Mutating a minibinder against an NYN domain-containing protein

The target is an NYN domain-containing protein from Rhodanobacteraceae.

Target sequence: MRTAVYVAGFNLFHSLLDGRRGAKWLDLHALASAALRPHNTIRLVRYFTARVKATDDDPGKPTRQDFYIRALRARDVVVHWGTFKERPKRRRLVDPPPPPASRYAEVWHREEKGSDVNLAVHMVNDAWSNAYDCAVVISNDSDLAEACHLVRSLGKVVGIIGSPRRPATELAHCSDFYRRVDLAVVRRCQLPRVLVDAQGRQLACPDSWRLEEGRKE

Starting binder sequence: NDDDDNSPEFQKLKVKLLRELQKLGIPRGYAKFIIKFLNFKAAKLFYKGIKQGKFKSFDQIVDFLVENQ

In silico complex, binder last:
Amino acid sequence: MRTAVYVAGFNLFHSLLDGRRGAKWLDLHALASAALRPHNTIRLVRYFTARVKATDDDPGKPTRQDFYIRALRARDVVVHWGTFKERPKRRRLVDPPPPPASRYAEVWHREEKGSDVNLAVHMVNDAWSNAYDCAVVISNDSDLAEACHLVRSLGKVVGIIGSPRRPATELAHCSDFYRRVDLAVVRRCQLPRVLVDAQGRQLACPDSWRLEEGRKE
Amino acid sequence: NDDDDNSPEFQKLKVKLLRELQKLGIPRGYAKFIIKFLNFKAAKLFYKGIKQGKFKSFDQIVDFLVENQ
């Protein structure tokens, strides 16, 4: 089956990768191949994410994301950007001052928008365009269930790749098959430590993402 | 979300949108899927944009859907 893989970048990060050294330099083609059967011929990998911002305690975060995105693009992954929206919200203070002082403060609220919409619309449009026989979703987000149902109604096979600890049970009900990947598989499916980007520039795995020399898990 | 997403006005607008998307060559099933991402405010803006010829590619429709969640 001609197979297209749709990766929810933040969902994958939070379910499998966050806090895990040796896991984040992930080869998405290798991961999908390890989780799928040989009759799945991977023809397309789409990665859905949003631009991260530096924080006071992690100023290097956007640079590490840039390195990974360049590596993905050099390894035949199509990257799609959503947006973060920031707006002030009034939140009740945990320990409010006495009246007449306000019990509320305005705080910045960040909400990621559009990565799920990007994934869903691209997956359905690719099905309609007959770009694949099988779609594989790497996510546990139940909001993708309607898109999966529509793709199956177009005569396509839908598979889910999920984590062992946060199973995509609602997505499993809308899919034809379900595969689990664990941290050990993820750690075997890493990009080369050094590779060349689409502009011919050398890339290296961020130091903070690598296992220490001589350490094995 | 004060524009009642179950209103008769919104349902009539969805019918209009379905017709306009199909005139653009988008199949009915896919057009219905696009419309599901729209609340009443977004649907009014989308309809206006279609009538003005704003959407010349799939990417522009996706950007609109993302921006108007």

Every structure and binding outcome here is a computed prediction, not a measurement.

Round 1. The starting binder has no reliable placement on the target, so its contacts are unknown. What happens when F58D replaces an aromatic ring in its fourth helix with a short, acidic side chain? Result: The variant is expected to be a weaker binder. Its placement is also uncertain, so no contact explains the loss.

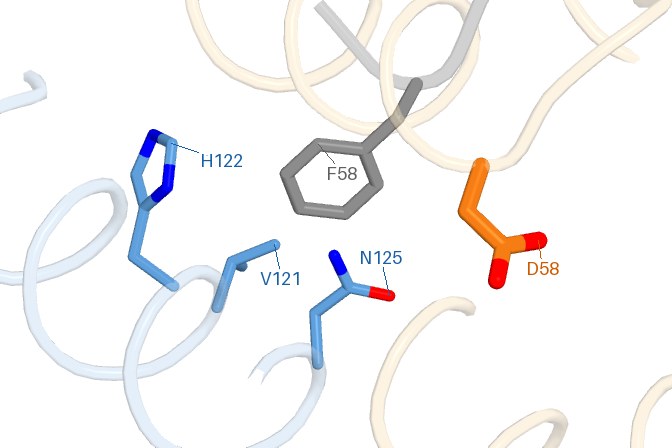
F58D, with the old side chain in gray, the new one in orange, and target residues Val121, His122 and Asn125 in blue. These views use one predicted model apiece and draw its polar contacts as dashes; the discussion ignores those that don't recur across predictions.

Round 2. Binder Leu65, in the same helix, has no established partner. How does trimming it with L65A affect the design? Result: The modelled interface deteriorates, and the binder remains unsettled. Alanine offers less hydrophobic surface to bury, which may matter for folding or binding.

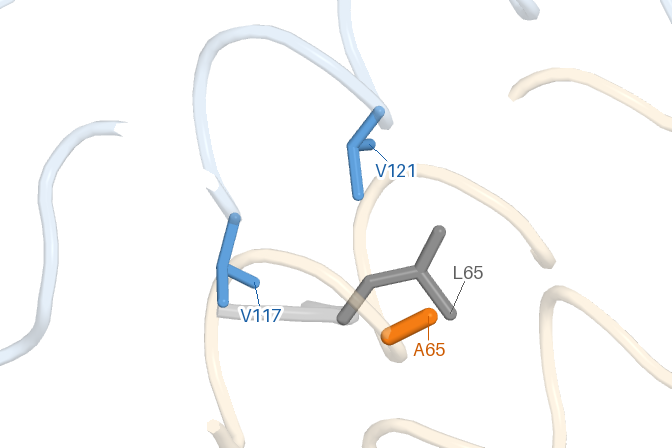
L65A, shown with target Val117 and Val121.

Round 3. How does F58E, a longer acidic replacement for binder Phe58, compare with the starting design? Result: A weaker binder is expected, still without a dependable position. Together with F58D, this suggests that negative charge is unwelcome here.

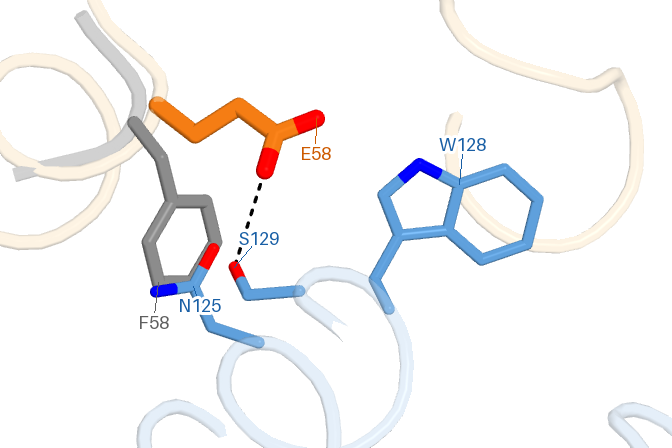
F58E with target Asn125, Trp128 and Ser129, the old binder superimposed on the new pose.

Round 4. Binder Glu67 lies late in the fourth helix, with no known contacts. What follows when E67L exchanges its charge for a hydrophobic side chain? Result: Predicted binding is about the same, and placement stays unresolved. The mutation is not kept.

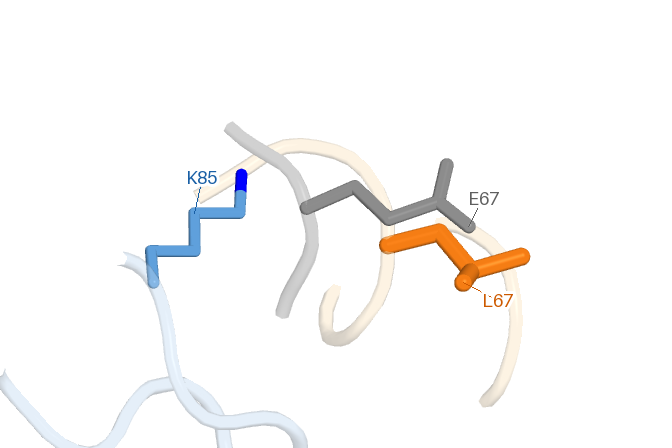
E67L, shown with target Lys85.

Round 5. P27Y/E67W puts large aromatics in a binder loop and the fourth helix, where neither old residue has an assigned partner. What is the effect? Result: The modelled interface deteriorates. No trustworthy binding arrangement emerges, and neither mutation can be singled out.

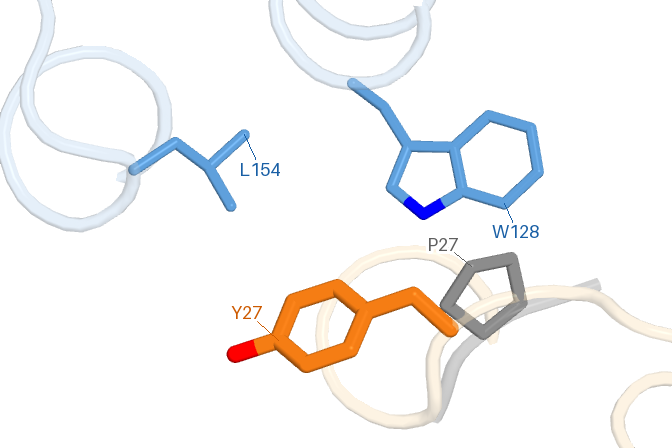
P27Y, shown with target Trp128 and Leu154.

Round 6. V66H replaces a small hydrophobic residue of the binder's fourth helix, its contacts undetermined, with a more polar ring. How does it fare? Result: This variant is expected to bind more weakly. Its position is too uncertain to show why.

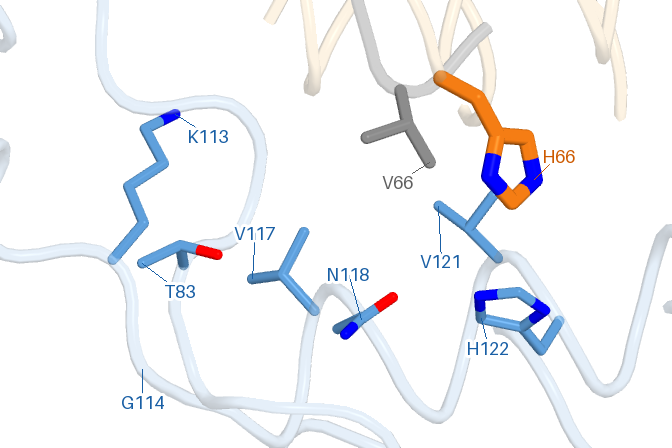
V66H, with target residues including Val117, Asn118, Val121 and His122.

Round 7. Binder Val62 and Leu65 lie about a helical turn apart, their partners unknown. What comes of giving both larger, more polar side chains with V62H/L65Y? Result: The modelled interface deteriorates, again without a reliable placement. The pair may disturb a hydrophobic face of the helix. The starting design remains the current lead.

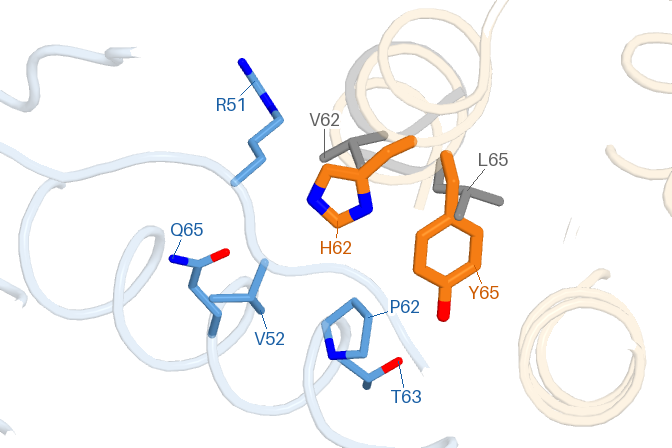
V62H/L65Y with target Arg51, Val52, Pro62, Thr63 and Gln65, the old binder overlaid on the new pose.

Round 8. Leu45, in the binder's third helix, has no defined target contact. What does a positive charge there, L45K, do? Result: The variant is expected to be a stronger binder and becomes the current lead. The binder now takes a defined position, although Lys45 makes no consistent contact with the target. The benefit is probably indirect, perhaps because removing a hydrophobic side chain discourages competing arrangements.

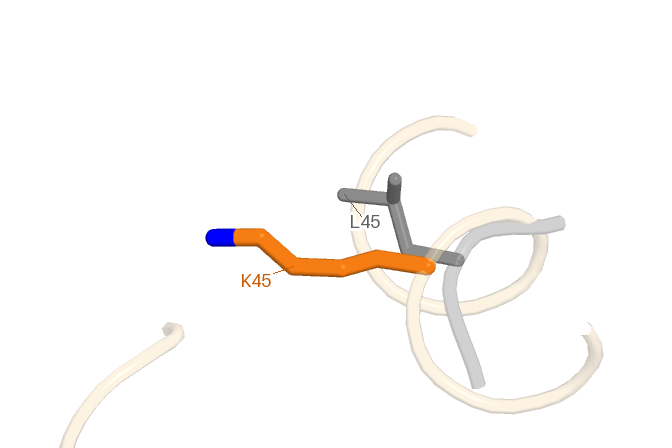
L45K, with no target residue near enough to be drawn.

Round 9. In the current lead, binder Phe58 rests against target Asn125, and binder Leu65 against target Val121. How does F58I/L65A, which shrinks both, compare? Result: The modelled interface deteriorates sharply, and the binder loses its defined position. Lost packing against Val121 is a plausible cause, consistent with round 2, but Ile58 may contribute too.

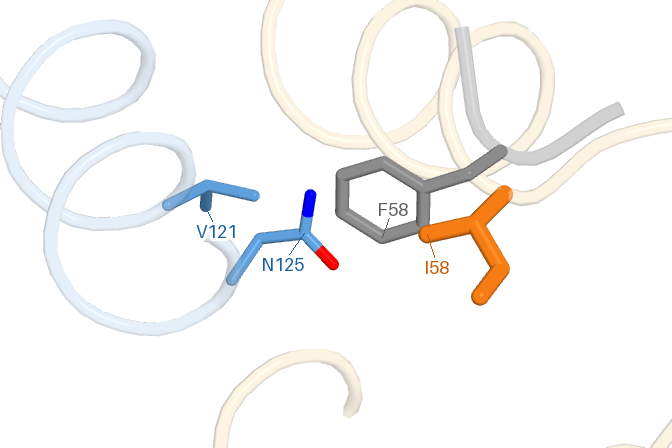
F58I with target Val121 and Asn125, the variant superimposed on the earlier design's pose.

Round 10. F58G/Q60K removes the binder ring that meets target Asn125 and puts lysine in place of binder Gln60, which has no stable target contact. What is the outcome? Result: A much stronger binder is expected, and both mutations join L45K in the current lead. Gly58 only grazes Asn125, and Lys60 finds no lasting partner. Elsewhere, binder Asp59 now hydrogen-bonds to Asn125 and binder Val62 packs against it. Binder Tyr30 trades Asn125 for target Leu150, while binder Val66 loses contact with target Gly114. Removing the bulky ring may let the helices settle differently, though neither mutation is tested alone.

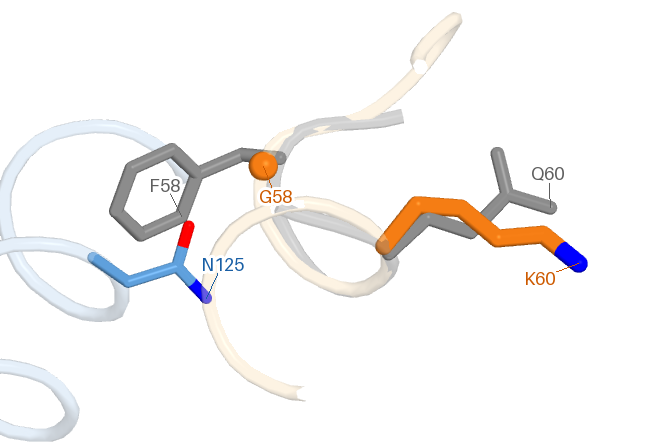
F58G/Q60K with target Asn125, the old binder overlaid on the new pose.

Round 11. Phe33, in the binder's second helix, sits among target Ala120, Val121, Val124, Glu146, Ala147 and Leu150. Binder Val62 touches target Val121, His122 and Asn125. What does F33W/V62T do? Result: The modelled interface improves, and both mutations are carried forward. Trp33 and Thr62 keep the same neighbors, and Thr62 adds a hydrogen bond to Asn125. The larger ring may fill the mostly hydrophobic patch more fully, while threonine offers a hydroxyl in a valine-like shape. Their contributions cannot be separated.

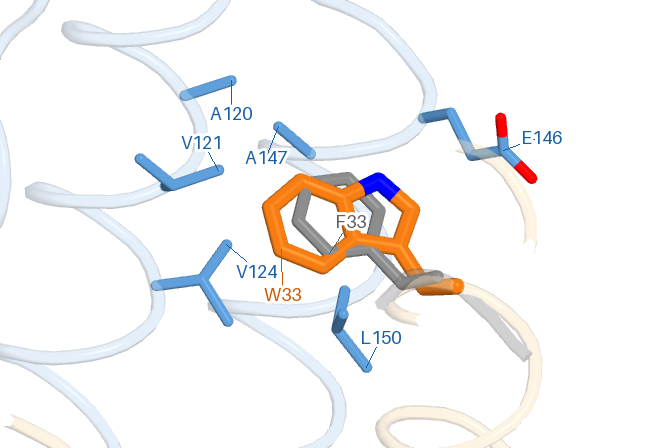
F33W, shown with target Ala120, Val121, Val124, Glu146, Ala147 and Leu150.

Round 12. Binder Asp59 hydrogen-bonds to target Asn125, and the binder's terminal Gln69 lies against target Val117. What happens when D59E/Q69E lengthens the first and charges the second? Result: The variant is expected to be a much weaker binder and can no longer be placed reliably. Glu59 may be too long for the hydrogen bond, or Glu69 may be poorly tolerated beside a hydrophobic valine.

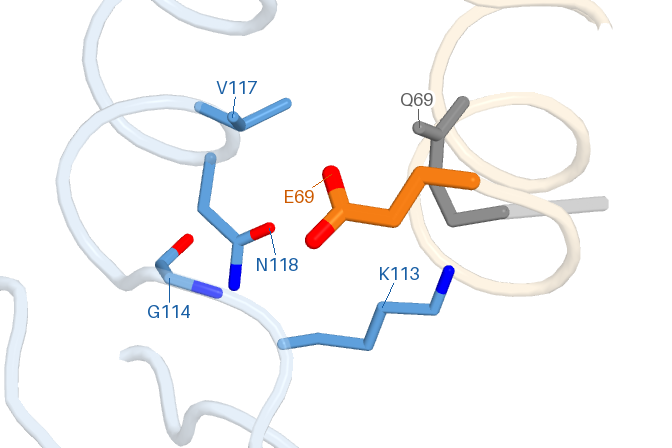
Q69E, shown with target Lys113, Gly114, Val117 and Asn118.

Round 13. Phe37, in the binder's second helix, covers target Val117 and Val121. How does the design respond to F37P? Result: The modelled interface deteriorates greatly. Pro37 makes no persistent target contact, and binder Trp33 and Lys36 lose their packing against target Ala147 and Glu146, respectively. Proline lacks both the aromatic surface and a backbone hydrogen-bond donor, so it probably distorts the helix as well as uncovering the valines.

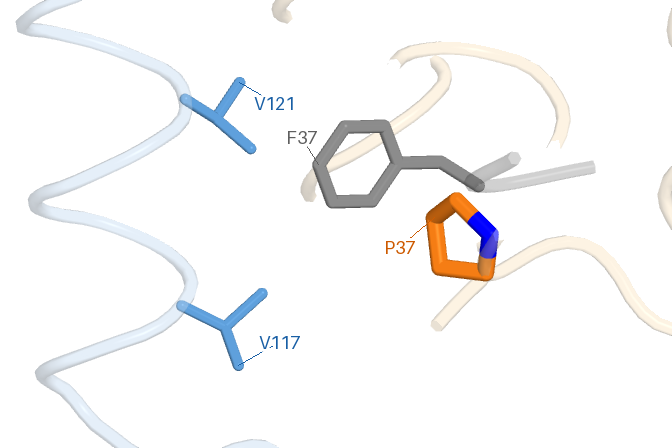
F37P, shown with target Val117 and Val121.

Round 14. Binder Tyr30, also in the second helix, contacts target Val124, Trp128 and Leu150. What follows when Y30A reduces it to a methyl group? Result: Far weaker binding is expected, and the binder's position becomes uncertain. Alanine is probably too short to span these hydrophobic residues.

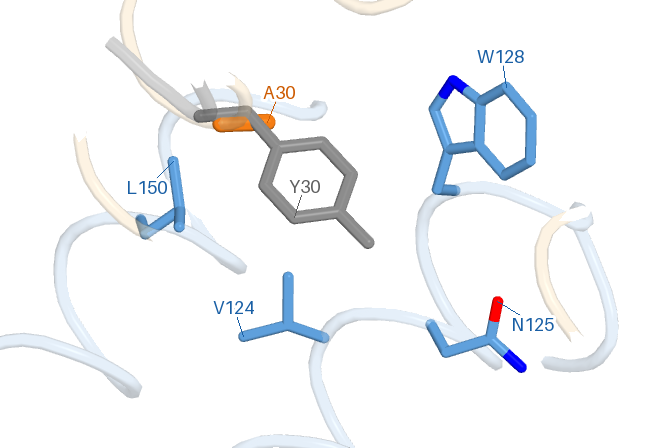
Y30A, shown with target Val124, Asn125, Trp128 and Leu150.

Round 15. What if Y30W instead enlarges the binder ring that meets target Val124, Trp128 and Leu150? Result: The modelled interface deteriorates severely. Trp30 keeps Val124 and Trp128 but touches target Asn125 in place of Leu150. Alongside Y30A, this suggests that the site needs tyrosine's particular shape and reach, which bulk alone cannot supply.

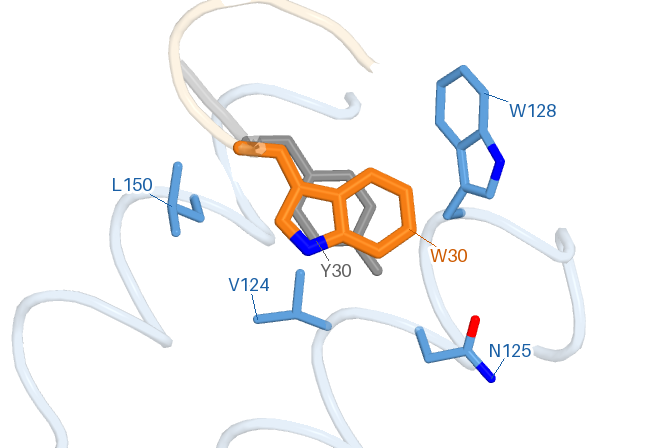
Y30W, shown with target Val124, Asn125, Trp128 and Leu150.

The best design overall comes from round 11 and carries F33W/L45K/F58G/Q60K/V62T. Its interface is confidently modelled, and it is expected to be a much stronger binder than the starting design.

Final binder sequence: NDDDDNSPEFQKLKVKLLRELQKLGIPRGYAKWIIKFLNFKAAKKFYKGIKQGKFKSGDKITDFLVENQ

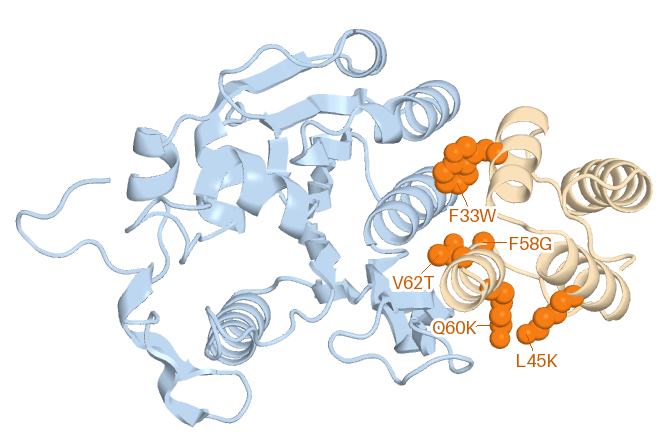
The final complex, with the target in pale blue, the binder in pale orange, and side chains that differ from the start as orange spheres.

The predictions favor a binder that covers the hydrophobic surface of the target's helices with well-fitted aromatics. From the binder's second helix, Tyr30 meets target Val124, Trp128 and Leu150, Trp33 occupies the patch around target Ala120 and Ala147, and Phe37 covers target Val117 and Val121. Beside them, binder Lys36 forms a salt bridge with target Glu146, and binder Pro27 rests on target Trp128.

In the binder's fourth helix, the favored design uses short polar side chains, Asp59 and Thr62, to hydrogen-bond with target Asn125. Binder Leu65, Val66 and the terminal Gln69 add packing against target Val121, Asn118 and Val117, respectively. Lys45 and the Gly58/Lys60 pair are also favored in the binder, despite little direct contact.

The predictions argue against acidic residues at binder position 58, alanine at 65, histidine at 66, proline at 37, and either alanine or tryptophan at 30. They also disfavor P27Y/E67W, V62H/L65Y and D59E/Q69E, each judged as a pair.